# Designing a minibinder against a Lachnospiraceae AMP-dependent synthetase/ligase domain-containing protein

The starting design is a 63-residue, three-helix minibinder that meets its target, an AMP-dependent synthetase/ligase domain-containing protein from Lachnospiraceae, through helices 1 and 3. Every structure and binding outcome here is computed rather than measured.

Target sequence: MVRKKIGVVMETIQEKIEKSFKENSPRIAIKKGEKNTTYSELYNEVKILSFNISNVWPEQRKYLLVWCDEIENTIKALLACLLSNNIAIPISKDYTEERIQHLQETYTIDGILVDRDKKMVLKILDF

Starting binder: PPEWDDDDAQLEAFAEWLEKAQQKNKSPEELEKMFEEMAKKYKFPKREYDIYRILLYIIYGLN

Predicted starting complex, target first:
């Protein structure tokens, strides 16, 4: 009890993620075919997405579906949810819009992160 | 929410794995072994396996 109050040294997942990005900045984080994405490049995109998520839901702890075709976008979305203190629910890229609508109408789902336009640009849609 | 349990077993398994991995100072080799055992136990499809492995490696700086 006293030890917890005096030496709160448990690293949060957010702190661990931030440390990893800082320590590995020039290294390759995602290797897909001929494309390599460094920790630095990924971090920049993840932080922007995390900031945008927090602007939509400043109260945090929101349930967000992650429905992405591109694996890199799934990774970005999951990391951004972690950094913004929200709950990511990754679903199969093969889900239909009807199934998603059913989930939205049946359960508490606050939004969705998607990349399903032709450009595969990751978007935030609040419900 | 109850609607996630049957279709999201891999997510629940990864969340459980992450919690266990944080309990002690495990080596990168131990973490990778634990992840592989979990992925095999829950029969991760290739896409989900790739996603969670990449995520694990980024969080722990293993790549």
């Amino acid at each position: 009890m006293v030890r917890k109050k005096i030496g709160v040294v448990m690293e949060t997942i957010q702190e661990k993620i931030e440390k990893s990005f800082k320590e590995n900045s020039p290294r390759i984080a995602i290797k897909k075919g001929e494309k390599n994405t460094t920790y630095s490049e990924l971090y920049n995109e993840v932080k922007i997405l995390s900031f945008n998520i927090s602007n939509v839901w400043p109260e945090q702890r929101k349930y967000l579906l992650v429905w992405c075709d591109e694996i890199e976008n799934t990774i970005k979305a999951l990391l951004a949810c972690l950094l913004s203190n929200n709950i990511a629910i990754p679903i199969s890229k093969d889900y239909t819009e009807e199934r998603i609508q059913h989930l939205q109408e049946t359960y508490t789902i606050d939004g969705i992160l998607v990349d399903r336009d032709k450009k595969m640009v990751l978007k935030i849609l609040d419900f | 929410p109850p609607e996630w349990d049957d279709d999201d077993a891999q997510l629940e398994a990864f969340a459980e794995w992450l919690e266990k991995a944080q309990q002690k100072n495990k080596s990168p080799e131990e973490l990778e072994k634990m992840f592989e055992e979990m992925a095999k136990k829950y029969k991760f499809p290739k896409r989900e396996y790739d996603i969670y492995r990449i995520l694990l490696y980024i969080i722990y700086g293993l790549n």

On helix 1, the binder's Trp4 rests against target Leu65, Ile89 and Leu103, while its Asp7 forms a salt bridge with Arg99. Helix 3 lays Ile51, Ile54, Leu55, Ile58 and Ile59 along a largely hydrophobic target surface that includes Ile13, Phe21, Ile75 and Leu78. At the C-terminus, binder Asn63 hydrogen-bonds to target Arg27, Ala29 and Tyr39.

Each round makes one mutation in the running best, initially this design.

## Helix 3, helix 1 and the first loop

Round 1 puts aspartate in place of Ile59 on helix 3, and the prediction is far worse than for the running best. The isoleucine lies against target Ile13, Lys16 and Ile17; with aspartate, no reliable binding pose emerges. Burying a carboxylate beside two isoleucines probably costs more than the nearby lysine can repay.

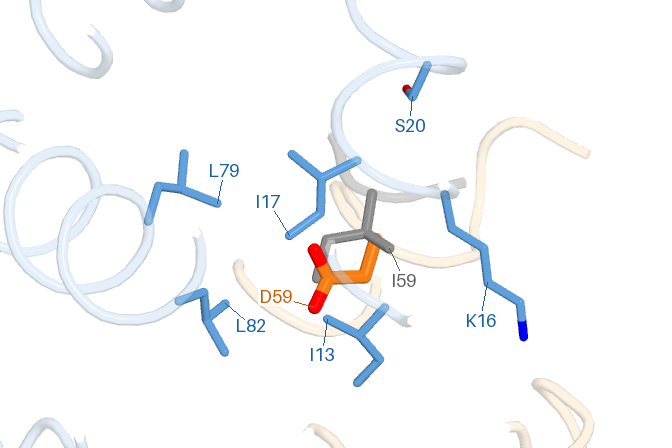
Aspartate in place of Ile59 near target Ile13, Lys16 and Ile17, with the old side chain gray, the new one orange and target residues blue. Each close-up shows one of several predicted models, with close polar atoms joined by dashes; a bond that most other predictions lack is treated as absent in the text.

For round 2, aspartate in place of Trp4 on helix 1, the model expects binding to hold. The contacts with target Leu65, Ile89 and Leu103 disappear, while binder Leu11 picks up Ile89. In this pose the ring seems dispensable, perhaps because Leu11 partly covers for it. With no gain, Trp4 stays.

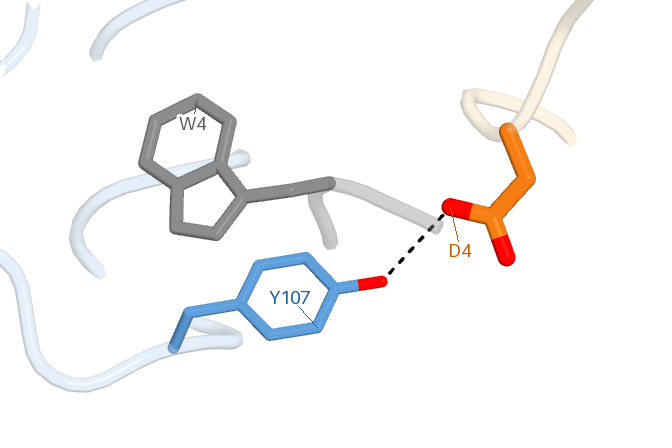
Aspartate in place of Trp4 near target Tyr107, with the old binder laid onto the new pose.

In round 3, proline in place of Lys26, in the loop after helix 1, helps predicted binding. Neither residue holds a contact with the target. Elsewhere, binder Leu11 gains target Leu78, Leu82 and Ala88, and binder Arg47 leaves Asp69, Ile71 and the like-charged Lys93. Proline restricts the backbone, so it may act by changing how the helices are presented. This becomes the running best.

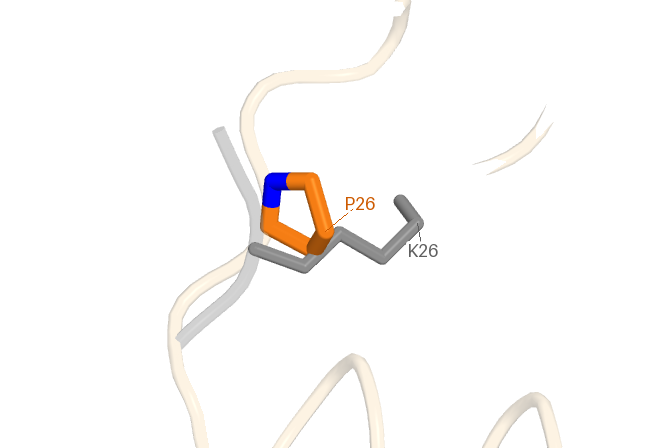
Proline in place of Lys26, with no target residue close enough to draw.

Round 4 has asparagine in place of Ile58 on helix 3: likely a far poorer binder than the running best. The isoleucine nestles against target Phe21, Ile30 and Tyr39. Asparagine keeps the backbone hydrogen bond to Ser20 and adds a bond to the Ala29 backbone, but loses that packing and the bond to Tyr39. Polar bonding appears to be poor compensation in such a greasy pocket.

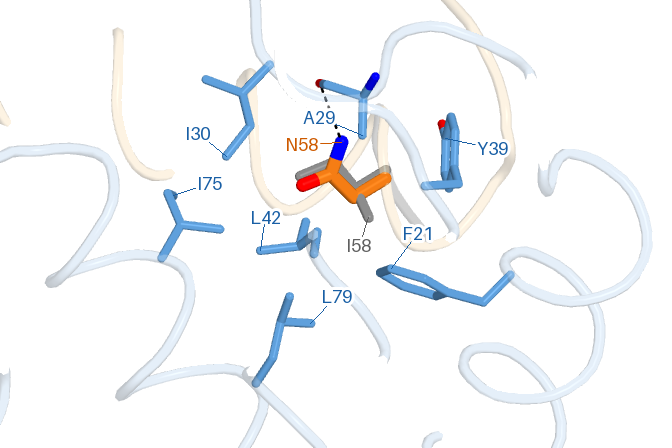
Asparagine in place of Ile58, among target Phe21, Ala29, Ile30, Tyr39 and Leu42.

## The N-terminal end and helix 1

Round 5 puts glutamine in place of Pro1, and the prediction is better. The proline touches target Tyr63, whereas glutamine has no lasting partner, and the pose shifts. Binder Leu11 gives up Leu78, Leu82 and Ala88, while Trp4 now lies against target Glu98 and Arg99, with a backbone hydrogen bond to the latter. The benefit plausibly comes from this reseating of helix 1. Gln1 joins Pro26 in the running best.

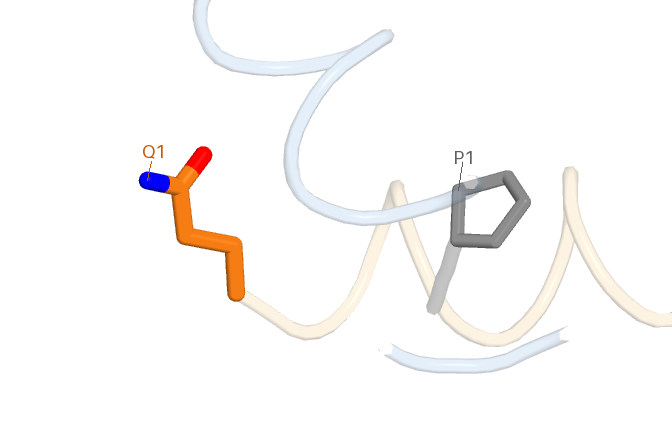
Glutamine in place of Pro1, with the old binder laid onto the new pose and no target residue close enough to draw.

For round 6, glutamate in place of Trp4, the model expects binding to fall sharply. Tryptophan now sits against target Glu98, Arg99 and His102; glutamate only grazes Tyr107. The pose moves, breaking the salt bridge from binder Asp8 to Arg99 and the hydrogen bond from binder Glu12 to Tyr107. An acid was tolerated here in round 2, so the ring's importance seems to depend on the pose adopted since.

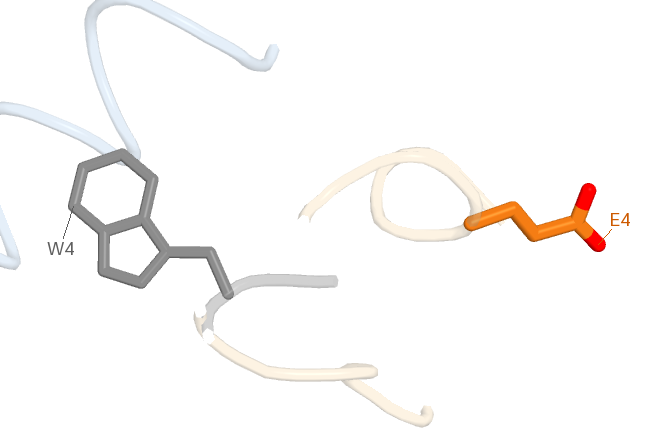
Glutamate in place of Trp4, with the old binder laid onto the new pose and no target residue close enough to draw.

In round 7, serine in place of Asp7 on helix 1 hurts predicted binding. The aspartate only brushes target Tyr95 and Arg99, and serine contacts nothing consistently. Yet the pose shifts, and binder Trp4 leaves Glu98 and Arg99 for its original partners Ile89 and Leu103. A negative charge near Arg99 may help hold the newer arrangement.

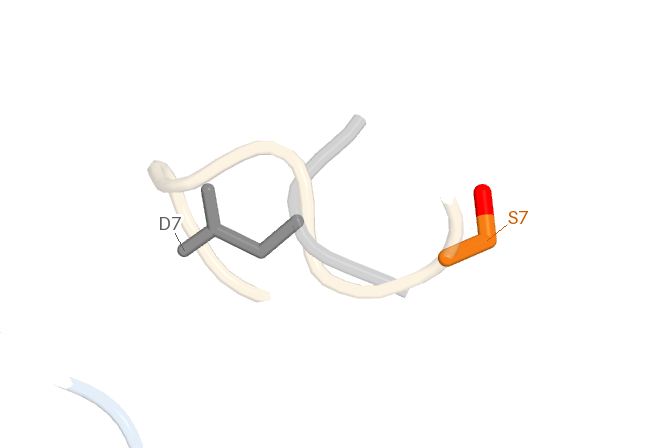
Serine in place of Asp7, with the old binder laid onto the new pose and no target residue close enough to draw.

Round 8 has asparagine in place of Trp4: likely a much weaker binder than the running best. Asparagine retains none of the ring's contacts with target Glu98, Arg99 and His102. Binder Asp8 again loses its salt bridge, and farther along, Phe14 and Gln22 lose target Leu78 and Asn86. Since asparagine is neutral, the missing ring explains rounds 6 and 8 better than charge does.

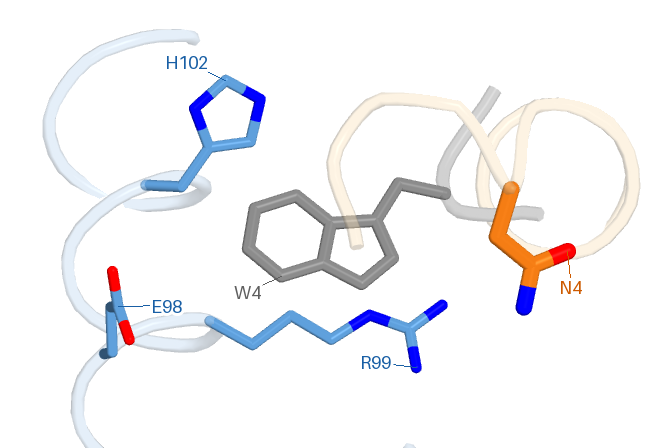
Asparagine in place of Trp4, beside target Glu98, Arg99 and His102.

Round 9 puts aspartate in place of Glu12 on helix 1, and the prediction is far worse. Glutamate both hydrogen-bonds to target Tyr107 and lies against it; aspartate keeps only the bond. Binder Trp4 also loses Glu98 and its bond to Arg99, and the Asp8 salt bridge breaks. The shorter side chain may pull the helix out of position to reach the tyrosine, and aspartate is also a poorer helix former.

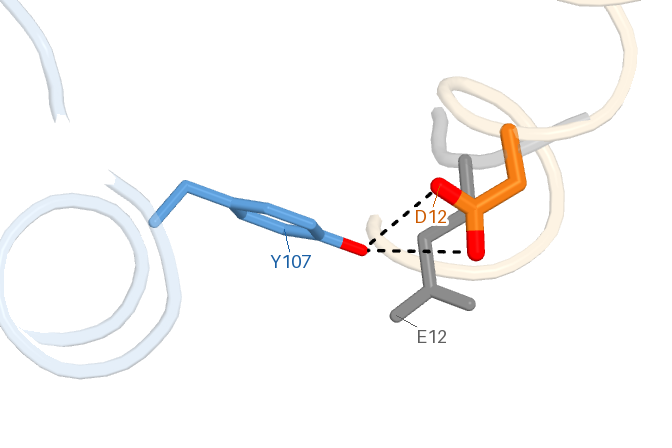
Aspartate in place of Glu12, beside target Tyr107.

## The C-terminal loop and the middle of the interface

For round 10, threonine in place of Gly61 in the C-terminal loop, the model expects binding to stay about level. Glycine's backbone hydrogen bonds to target Ser20 and Arg27 go, as do those from binder Asn63 to Arg27 and Ala29. New contacts, including binder Asn25 to the target's Glu11 backbone and Ile51 to Thr74, may offset this, or the tail may simply contribute little. Gly61 stays.

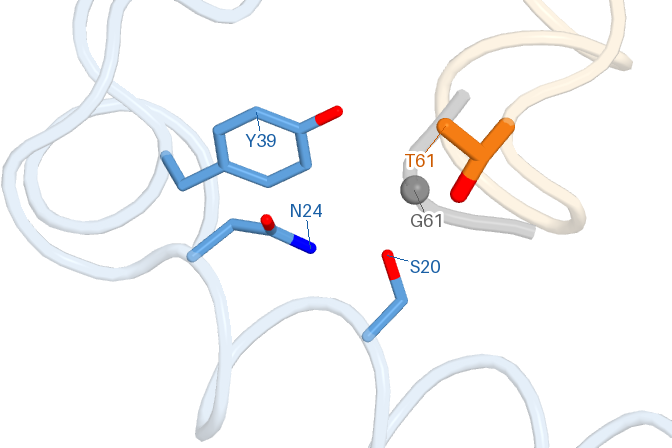
Threonine in place of Gly61, near target Ser20, Asn24 and Tyr39.

In round 11, glutamine in place of Leu18 on helix 1 helps predicted binding. Leucine touches target Leu82 and Ala88. Glutamine lies along Ile87 and Ala88 and hydrogen-bonds to the Ala88 backbone, while binder Gln22 and Pro28 gain Asn85 and Lys16. Ala88 belongs to a strand, and an amide that satisfies an available backbone group while still packing probably suits it better than plain hydrocarbon. Gln18 is carried forward in the running best.

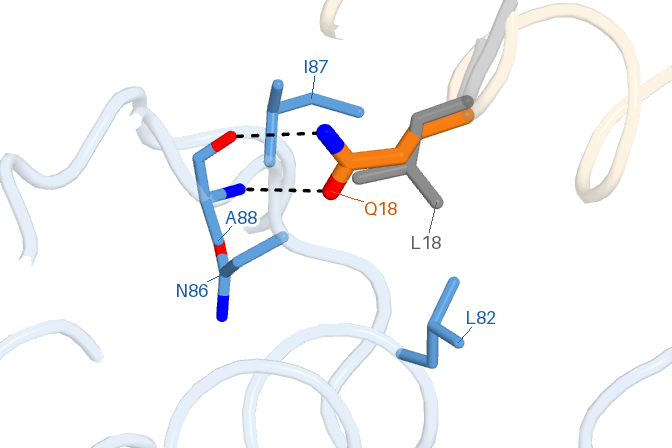
Glutamine in place of Leu18, beside target Leu82, Asn86, Ile87 and Ala88.

Round 12 has phenylalanine in place of Tyr52 on helix 3: likely a poorer binder than the running best. Tyrosine rests on target Leu78 and Pro90, but phenylalanine keeps neither, although binder Ile51 picks up Pro90. Only a hydroxyl has been removed. It may help orient the ring, but no hydrogen bond to the target is seen to account for this.

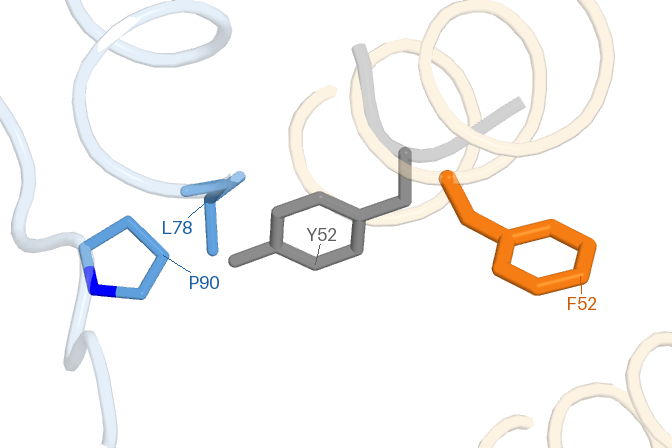
Phenylalanine in place of Tyr52, near target Leu78 and Pro90.

## Positions along the three helices

Round 13 puts leucine in place of Trp4, and the prediction is worse. Leucine merely skims target His102 and Tyr107, leaving Glu98 and Arg99, and the binder's Asp8 salt bridge is lost once more. The penalty is smaller than those for glutamate or asparagine, which suggests that hydrophobicity helps but cannot replace a broad, flat ring in this pose.

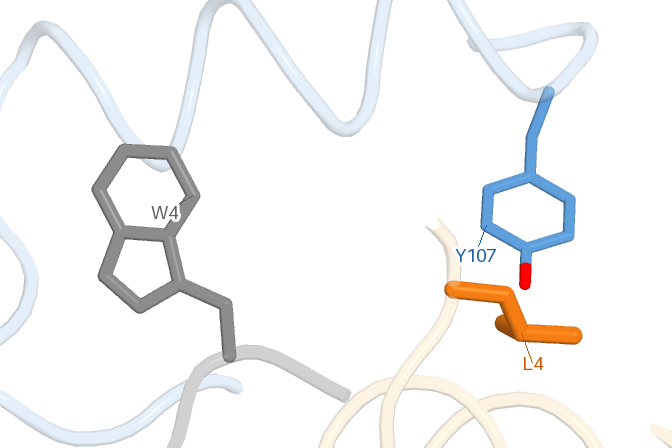
Leucine in place of Trp4 near target Tyr107, with the old binder laid onto the new pose.

For round 14, aspartate in place of Glu36 on helix 2, the model expects no real change in binding. Neither residue engages the target, and no other contacts change. The same shortening that was costly at position 12 seems harmless away from the interface. Glu36 stays.

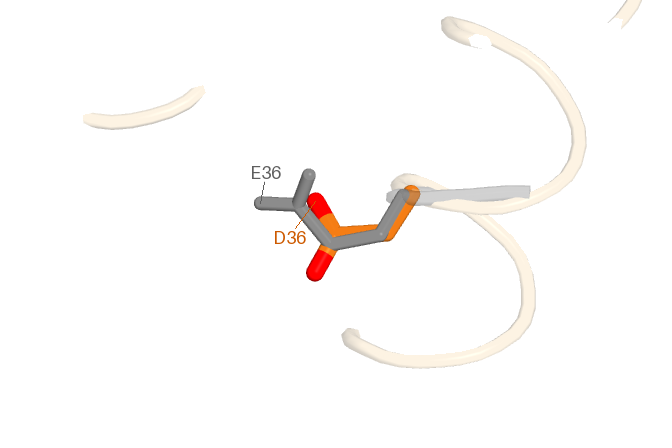
Aspartate in place of Glu36, with no target residue close enough to draw.

In round 15, lysine in place of Asp8 on helix 1 hurts predicted binding. Aspartate forms a salt bridge with target Arg99, hydrogen-bonds to His102 and touches Tyr107; lysine keeps only the Tyr107 contact. Binder Glu3 and Asp7 find new hydrogen bonds, but Trp4 and Glu12 lose theirs. Reversing the charge beside an arginine is the likely cause.

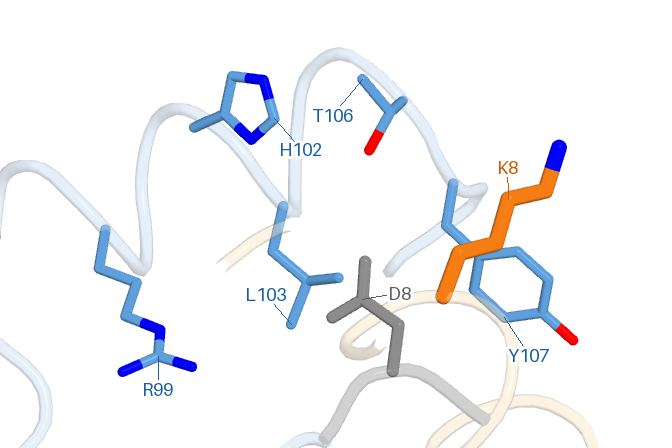
Lysine in place of Asp8, near target Arg99, His102 and Tyr107.

Round 16 has tyrosine in place of Arg47 on helix 3: likely on par with the running best. Both side chains make only glancing contact with target Ile71, so this position appears too peripheral for charge or shape to matter much. Arg47 stays.

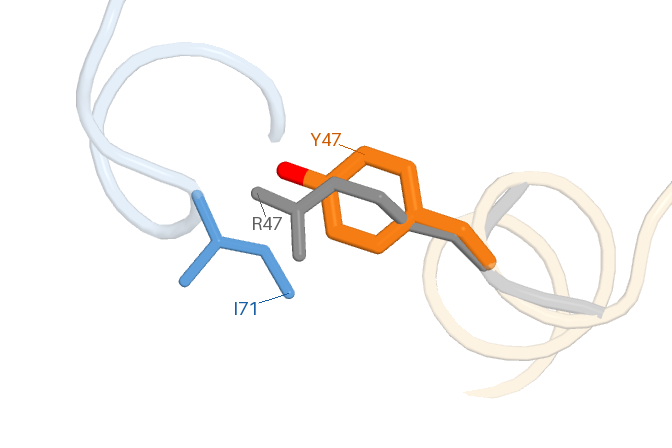
Tyrosine in place of Arg47, near target Ile71.

## What this target wants from a binder

The best design overall comes from round 11 and carries glutamine in place of Pro1, glutamine in place of Leu18 and proline in place of Lys26. It is predicted to bind far better than the start, with a confidently modelled interface.

Final binder: QPEWDDDDAQLEAFAEWQEKAQQKNPSPEELEKMFEEMAKKYKFPKREYDIYRILLYIIYGLN

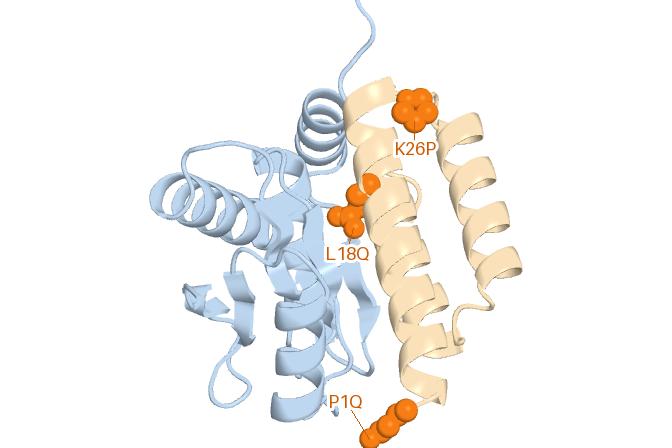
The final complex, with the target pale blue, the binder pale orange and side chains that differ from the start as orange spheres.

The predictions favor a hydrophobic face on helix 3, with binder Ile58 against target Phe21 and Ile30, and Ile59 against Ile13 and Ile17. Tyrosine is preferred over phenylalanine at position 52, beside target Leu78 and Pro90. Binder Leu11, Phe14, Ile51, Ile54 and Leu55 add further packing, though none was mutated.

On helix 1, they favor a large aromatic ring at position 4 against target Glu98, Arg99 and His102, aspartates at 7 and 8 near Arg99, glutamate's full length at 12 for Tyr107, and glutamine at 18 for the Ala88 backbone. Gln1 and Pro26 appear to help indirectly, through the pose, while positions 36, 47 and 61 tolerate the substitutions tried.

The changes the predictions disfavor most clearly are polar residues at 58 or 59, a shorter acid at 12, a positive charge at 8, and anything smaller in place of Trp4 once it is seated against the target's Arg99.